# Fitting a minibinder to a CENP-V/GFA domain

How can a small protein cover oily side chains while satisfying the charges and backbone groups that lie among them? That is the problem posed by this site on a CENP-V/GFA domain-containing protein from Gammaproteobacteria. Burying nonpolar surface is generally favorable, but a polar group that loses its water needs a new partner.

Target sequence: MNGKCLCGLTRFKLNIPRIRAYQCHCSLCRMQSGTASNLGTIVEAKDFEWQSGIHHIKSWVKDTGFTSDFCTNCGSPVPNKLRGMDFYWVPVGAMDASVQVEVVAHLCTNSKVNWVPIPLIATRYGDLPNVAEFIKKLNTF

Starting binder, 67 residues: GKFFSEEQMAEFLISAAEVGLSPSQALELLANIHVDKGDYTDEEWQRIYEKAAKRSPKFREAVKKEQ

Predicted structure:
Amino acid sequence: MNGKCLCGLTRFKLNIPRIRAYQCHCSLCRMQSGTASNLGTIVEAKDFEWQSGIHHIKSWVKDTGFTSDFCTNCGSPVPNKLRGMDFYWVPVGAMDASVQVEVVAHLCTNSKVNWVPIPLIATRYGDLPNVAEFIKKLNTF
Amino acid sequence: GKFFSEEQMAEFLISAAEVGLSPSQALELLANIHVDKGDYTDEEWQRIYEKAAKRSPKFREAVKKEQ
């Protein structure tokens, strides 16, 4: 599976058969993404490969630890490695549209905007996730 | 400010320890899935760690690995 930023300078590959994703509805995710929620996933580092353009990436870290990596040329969110762990966070919107994606969890639903619905049967966490459940749903670890 | 109670944060850290994540790794995960916890004082963190340690042997093990 291939992914890229808007300008195409930053490119990466995922070596997994499909993506299990989450949507976070917190206000910081909405402000950082410019949308109703941030749609992401976490993959093991062995399944992630940079193809080009890592020198175009800048990291912004809020004083509380909230992290945003982006392409300096176009501003698109791009993957980042989790510090002290062999995992990458991946913005699912950067992936080729043909990839198979299943949204398996919604986080911070207490902060959700009223103008975008969530499926009735969706798994929801009002605030913080239970990590063991969340990781199992992402099929990570 | 903070966005979650000390009990909520302790439960989060306990659940992370159940899958082998240290407290620092759990907070790194939180930062990267873009959930802002806000700011906690050193005394608030101490109480959070004490709550988690009282309830979870795996959390106690995870803290030792960071020291």

The binder meets the site with its first two helices and nearby loops. All structures and binding changes described here are computed predictions, not measurements. Each mutant is made from and compared with the working design, meaning the best binder so far.

1. Do Q8E and Q25D make the binder stick better to the target? Result: No, predicted binding is worse. In helix 1, Q8 only grazes target D127 and L128, while Q25 in helix 2 hydrogen-bonds to the backbone of target G84 and rests against M85. The mutant has no reliable modelled placement. A new negative charge near target D127 could be unfavorable, but either substitution may be responsible.

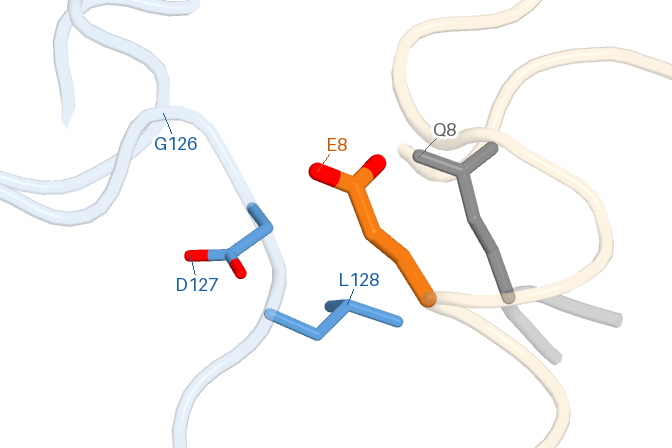
Q8E near target G126, D127 and L128, with the old side chain gray, the new one orange and target residues blue. Throughout, dashed lines are the polar contacts of just the one model drawn; the discussion ignores those that don't recur across predictions.

2. Do M9P and D39S weaken or strengthen the association? Result: Neither, by prediction, so the working design stays. Position 9 in helix 1 brushes target L128 as either residue. In the loop, D39S removes a negative charge close to target D63, and the serine finds no lasting partner. Any relief may be offset elsewhere, as binder F4 loses contact with target D127 and L128.

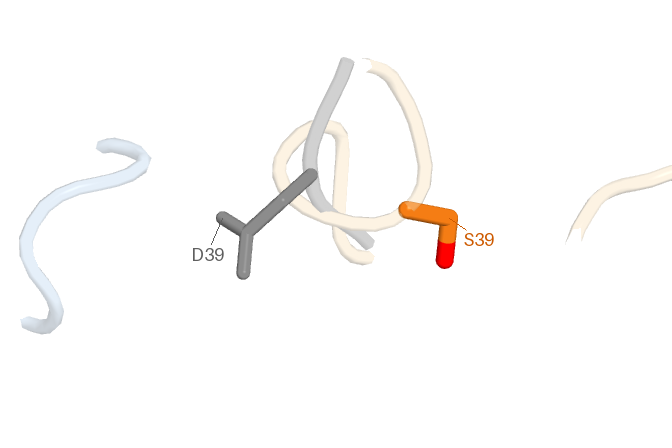
D39S, with the old binder laid onto the new pose and no target residue near enough to draw.

3. Would the L21K, I33V mutant bind more weakly than the working design, or more strongly? Result: Much more weakly, the prediction suggests. Loop residue L21 has only glancing contacts, whereas I33 in helix 2 sits against target Y22, I42 and F134. The mutant cannot be placed with confidence. Shortening a packed side chain and adding a charge near nonpolar surface are both plausible costs.

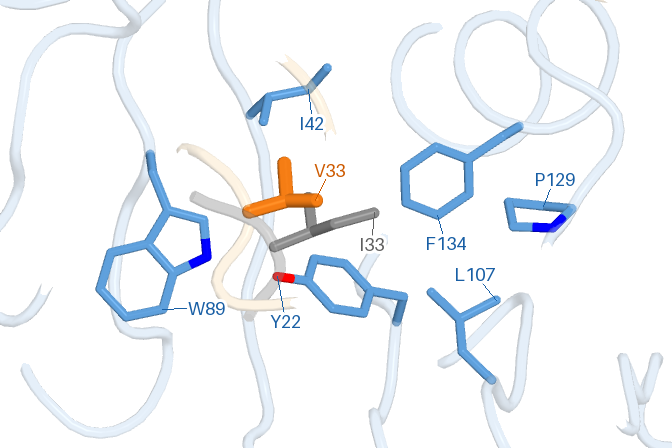
I33V among target Y22, I42, W89, L107, P129 and F134.

4. Do F12W and V35P give the binder a better hold? Result: Yes, predicted binding improves, and both join the working design. W12 in helix 1 keeps the phenylalanine's contacts with target L128, P129 and V131. Loop position 35 leaves target C108 to lie against L28, C29 and F66, and its backbone hydrogen-bonds to target T64. Proline's ring may hold the loop in a suitable shape, although this pair does not separate the two contributions.

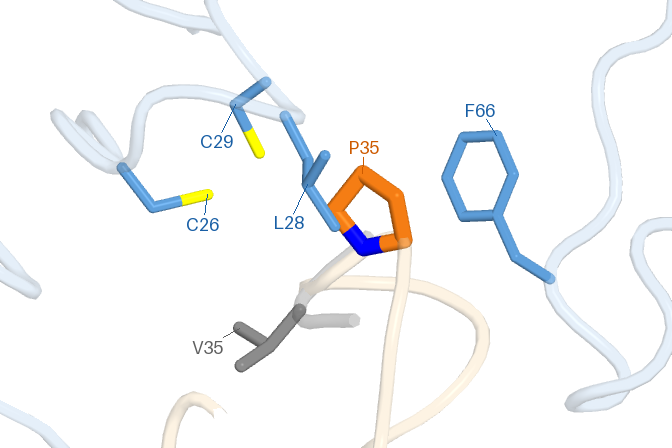
V35P beside target C26, L28, C29 and F66, with the old binder laid onto the new pose.

5. Does the F3K, E28V mutant weaken or strengthen the association? Result: It is predicted to weaken it. Loop residue F3 leans on target L28, while lysine there makes no steady contact. In helix 2, valine keeps the packing of E28 against target L82, R83 and M85, but loses the salt bridge to R83 and the hydrogen bond to its backbone. Either substitution could explain the decline.

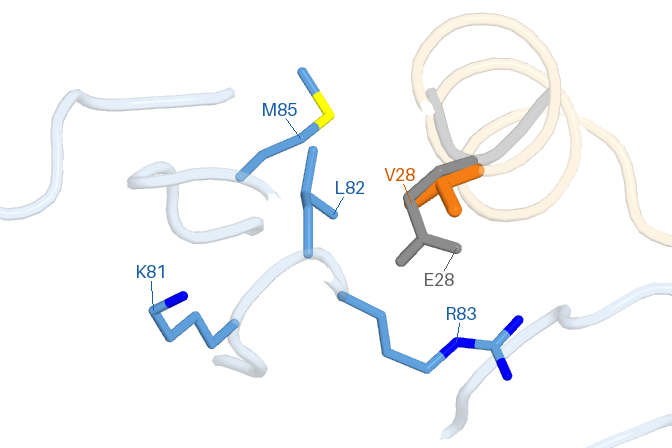
E28V beside target K81, L82, R83 and M85.

6. Would L29Y with K37P bind more weakly or more strongly? Result: Much more strongly in the model, and both substitutions are carried forward. L29 in helix 2 hardly reaches the target, but tyrosine nestles among target I42, L82, M85, V131, F134 and I135. In the loop, P37 gives up the lysine's contacts with target T64. Filling the hydrophobic pocket is the likelier source of the gain, though a stiffer loop may also help.

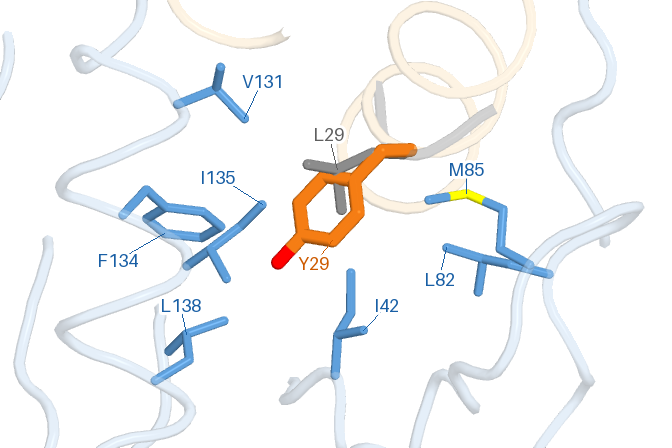
L29Y among target I42, L82, M85, V131, F134, I135 and L138.

7. Do Q25M and Y29W make the binder stick better? Result: No, computed binding is far worse. M25 still touches target M85 but loses the hydrogen bond to the G84 backbone. W29 loses target V131 and reaches F87, L138 and T140. Touching more residues need not mean fitting better: the larger ring may sit awkwardly, the lost hydrogen bond may matter, or both.

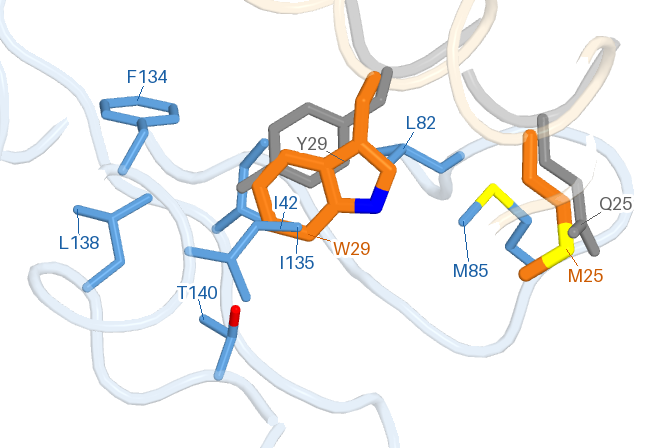
Y29W and Q25M, with target I42, L82, M85, F134, I135, L138 and T140.

8. Do V19T and L30I loosen or tighten the association? Result: They are predicted to loosen it greatly. Position 19 in helix 1 still meets target A132, and position 30 in helix 2 still meets target L128, although binder Y29 loses target V131. These contacts do little to explain so large a drop. Isoleucine's branching near the backbone may disturb the helix, or threonine's hydroxyl may suit its nonpolar neighbor poorly.

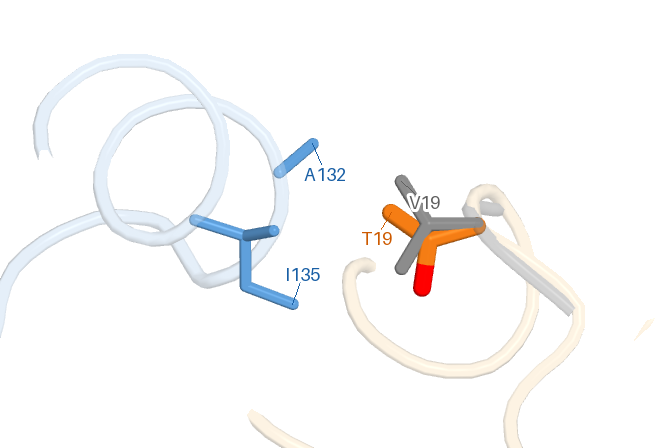
V19T beside target A132 and I135.

9. Would the P35A mutant bind more weakly than the working design, or more strongly? Result: Far more weakly, by prediction. Proline's packing against target L28, C29 and F66 dwindles to light contact with C26 and F66, and the backbone hydrogen bond to target T64 disappears. This single substitution shows that the proline itself matters in the model, probably for both its nonpolar ring and its restraint of the backbone.

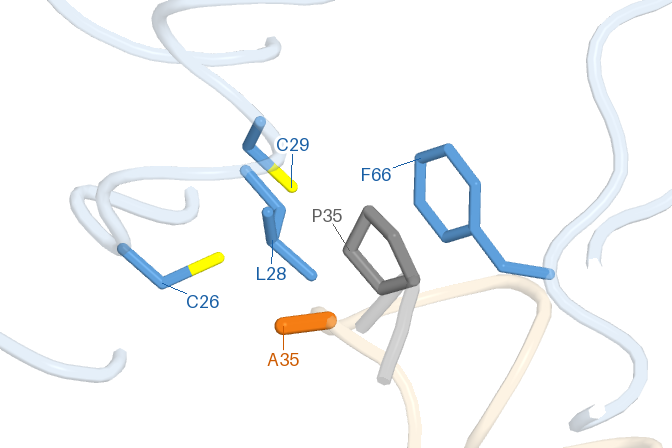
P35A beside target C26, L28, C29 and F66.

10. Does I33L improve the binder's grip? Result: No, modelled binding is worse. Both isomers lie against target Y22 and F134, so the contacts do not explain the difference. One inference is that this aromatic surface prefers the shape of isoleucine, since size and hydrophobicity hardly change.

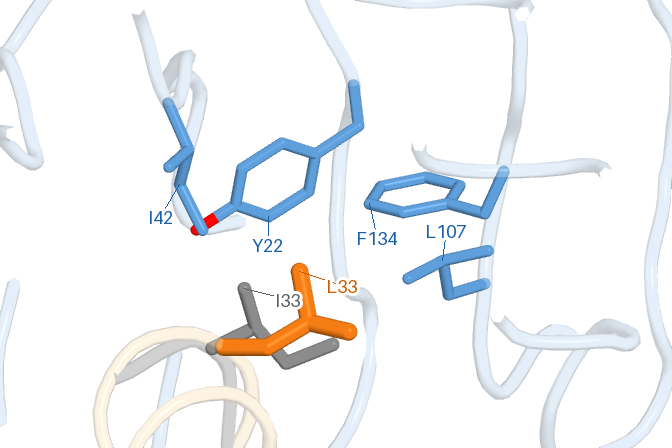
I33L among target Y22, I42, L107 and F134.

11. Does the F4L, A31G mutant weaken or strengthen the association? Result: It weakens the predicted association sharply. Loop residue F4 spans target C108, D127 and L128, while leucine retains only L128. In helix 2, A31 rests on target G65, while glycine merely skims target F66. Both substitutions remove packing surface, and this pair alone cannot apportion the loss.

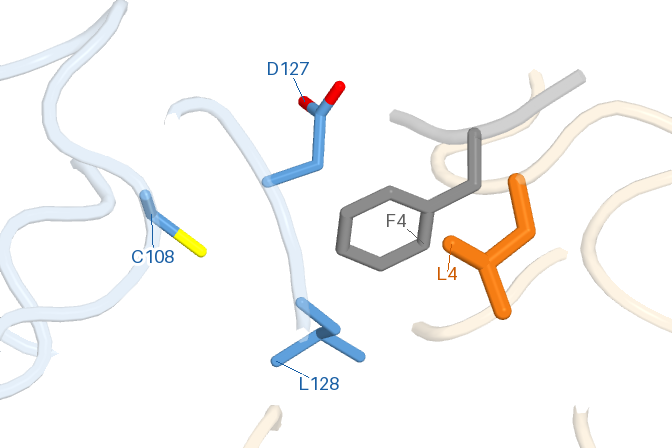
F4L beside target C108, D127 and L128.

12. Would A31G alone bind more weakly or more strongly? Result: More weakly, according to the prediction. Removing the methyl group again costs the contact with target G65, and glycine may also destabilize the helix. The decline is smaller than in the preceding pair, which suggests that F4L adds a cost of its own.

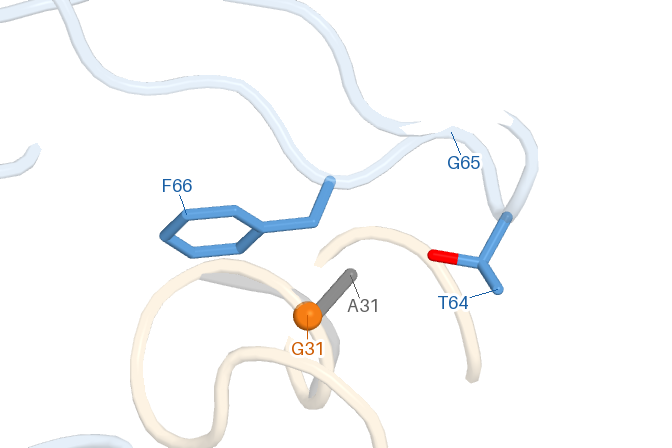
A31G beside target T64, G65 and F66.

13. Do Q25P and I33F help the binder stick? Result: No, expected binding is far worse. No dependable pose emerges, so the explanation rests on general chemistry. Proline lacks the side-chain amide that can bond to target G84, and it may distort helix 2. Phenylalanine may be too bulky for the space that I33 occupies beside target Y22 and F134.

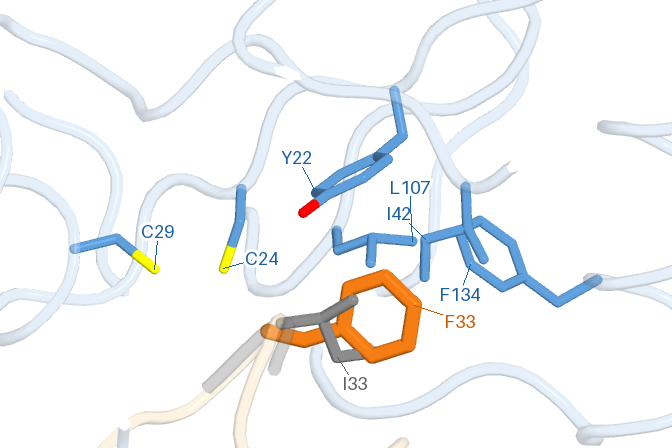
I33F among target Y22, C24, C29, I42, L107 and F134.

14. Do E28D and A31L weaken or strengthen the association? Result: They weaken it in the model. The shorter D28 hydrogen-bonds to the backbone of target R83 and G84, but loses the R83 salt bridge and the packing against L82 and M85. L31 touches target T64 instead of G65. Keeping the charge at binder position 28 may be insufficient without glutamate's reach, though the bulkier leucine could also be responsible.

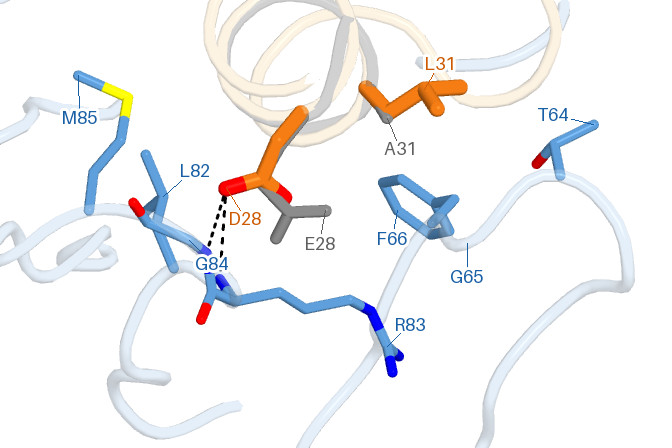
E28D and A31L, with target T64, G65, F66, L82, R83, G84 and M85.

15. Would the N32Q mutant bind more weakly than the working design, or more strongly? Result: More strongly, by prediction, and Q32 is kept. In helix 2, N32 hydrogen-bonds to target N80 and touches L82. Glutamine preserves both interactions, adds a hydrogen bond to the backbone of target T67 and reaches W89. Its extra methylene apparently lets the same amide bridge polar partners on separate stretches of the target.

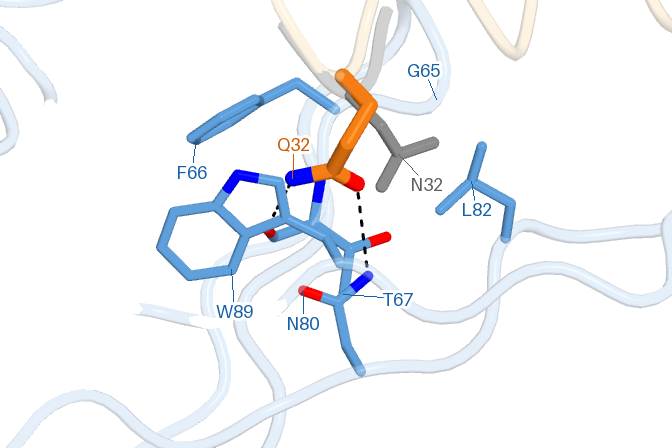
N32Q among target G65, F66, T67, N80, L82 and W89.

16. Do F4E and P35E make the binder hold on better? Result: No, predicted binding falls steeply. E4 keeps none of the phenylalanine's contacts with target C108, D127 and L128. E35 touches target C26 and hydrogen-bonds to S27, but abandons the proline's partners. Carboxylates are probably poor replacements for these nonpolar rings, and target D127 may also repel E4.

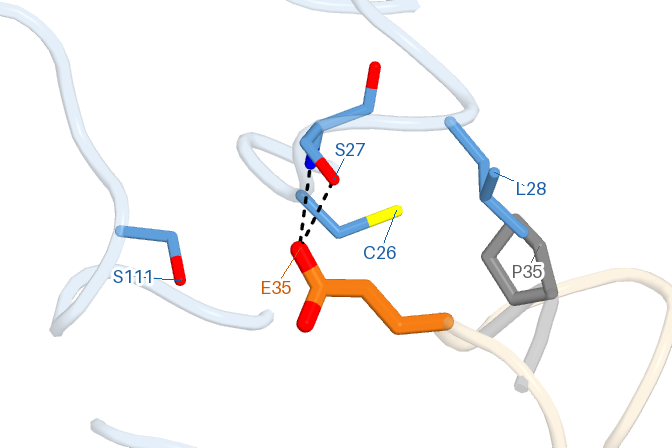
P35E near target C26, S27, L28 and S111, with the old binder laid onto the new pose.

17. Does the V19L, Y29F mutant loosen or tighten the association? Result: It loosens the computed association greatly. L19 adds target V131 and I135 to the existing A132 contact, while F29 keeps the tyrosine's partners except target F87. The contacts leave the size of the loss unexplained. The missing hydroxyl may matter for fit, although no hydrogen bond is seen for it, or leucine may crowd the neighboring surface.

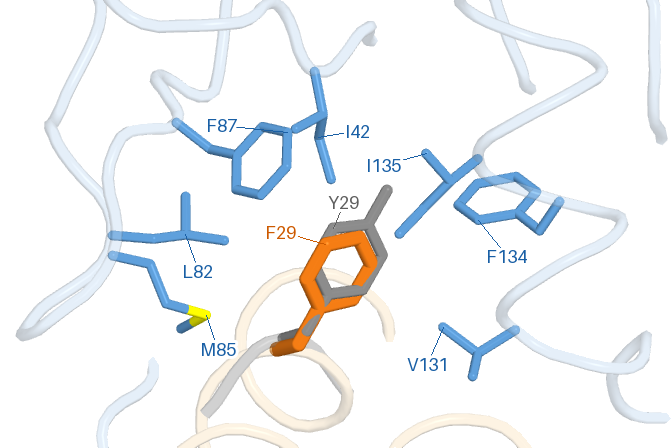
Y29F among target I42, L82, M85, F87, V131, F134 and I135.

18. Would P35A with D36E bind more weakly or more strongly? Result: Much more weakly, the model suggests. A35 touches target L28 and F66 but loses C29 and the hydrogen bond to T64. Next along the loop, E36 keeps the aspartate's salt bridge with target K62 and hydrogen-bonds to T64. P35A alone already causes a large loss in an earlier working design, so D36E fails to rescue it but is not shown to be harmful.

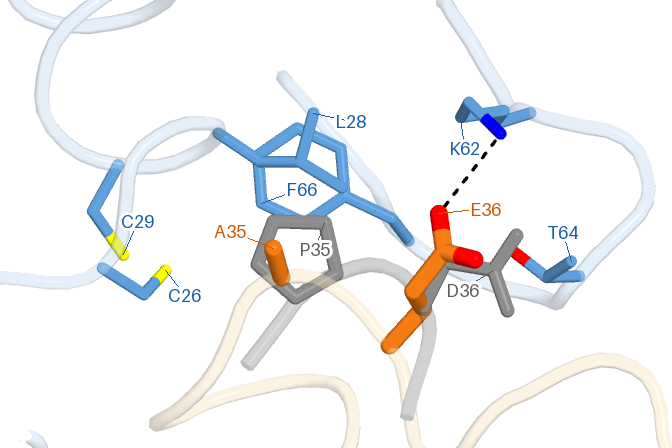
P35A and D36E, with target C26, L28, C29, K62, T64 and F66.

The best design overall is mutant 15, which carries F12W, L29Y, N32Q, V35P and K37P. It is predicted to bind far better than the starting binder, and its interface is modelled with confidence.

Final sequence: GKFFSEEQMAEWLISAAEVGLSPSQALEYLAQIHPDPGDYTDEEWQRIYEKAAKRSPKFREAVKKEQ

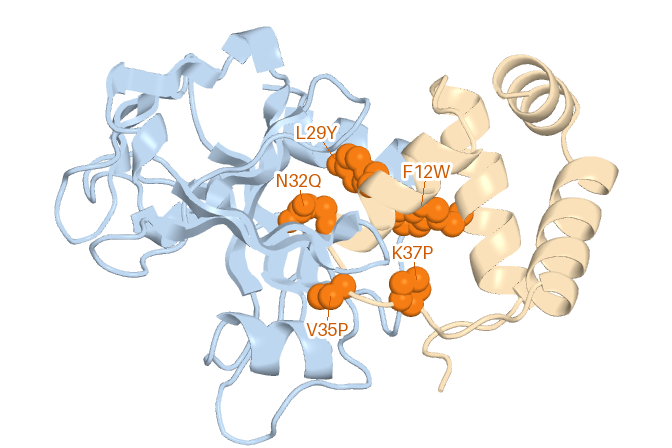
The whole final complex, with the target pale blue, the binder pale orange and side chains that differ from the start as orange spheres.

What does this target want from a binder? The predictions favor a closely fitted helix 2 followed by a restrained loop. Single substitutions give the clearest evidence. Binder position 31 does better with alanine than glycine, and position 32 favors glutamine, long enough to bridge target T67 and N80. Position 33 prefers isoleucine to leucine against target Y22 and F134, and position 35 favors proline against target L28, C29 and F66.

With less certainty, paired substitutions favor tyrosine at binder position 29 in the pocket around target I42, L82 and F134, and phenylalanine at position 4 beside target C108 and L128. They also support a glutamine at position 25 for the backbone of target G84 and a glutamate at position 28 for target R83. Binder F3, W12, V19 and L30 supply the surrounding nonpolar contacts, and D36 pairs with target K62.

The predictions argue against putting charges in place of packed rings, trimming side chains that already fit, and giving up the polar partners of target R83 and G84. Even conservative exchanges deserve caution here, since predicted binding can fall while the contacts look almost unchanged.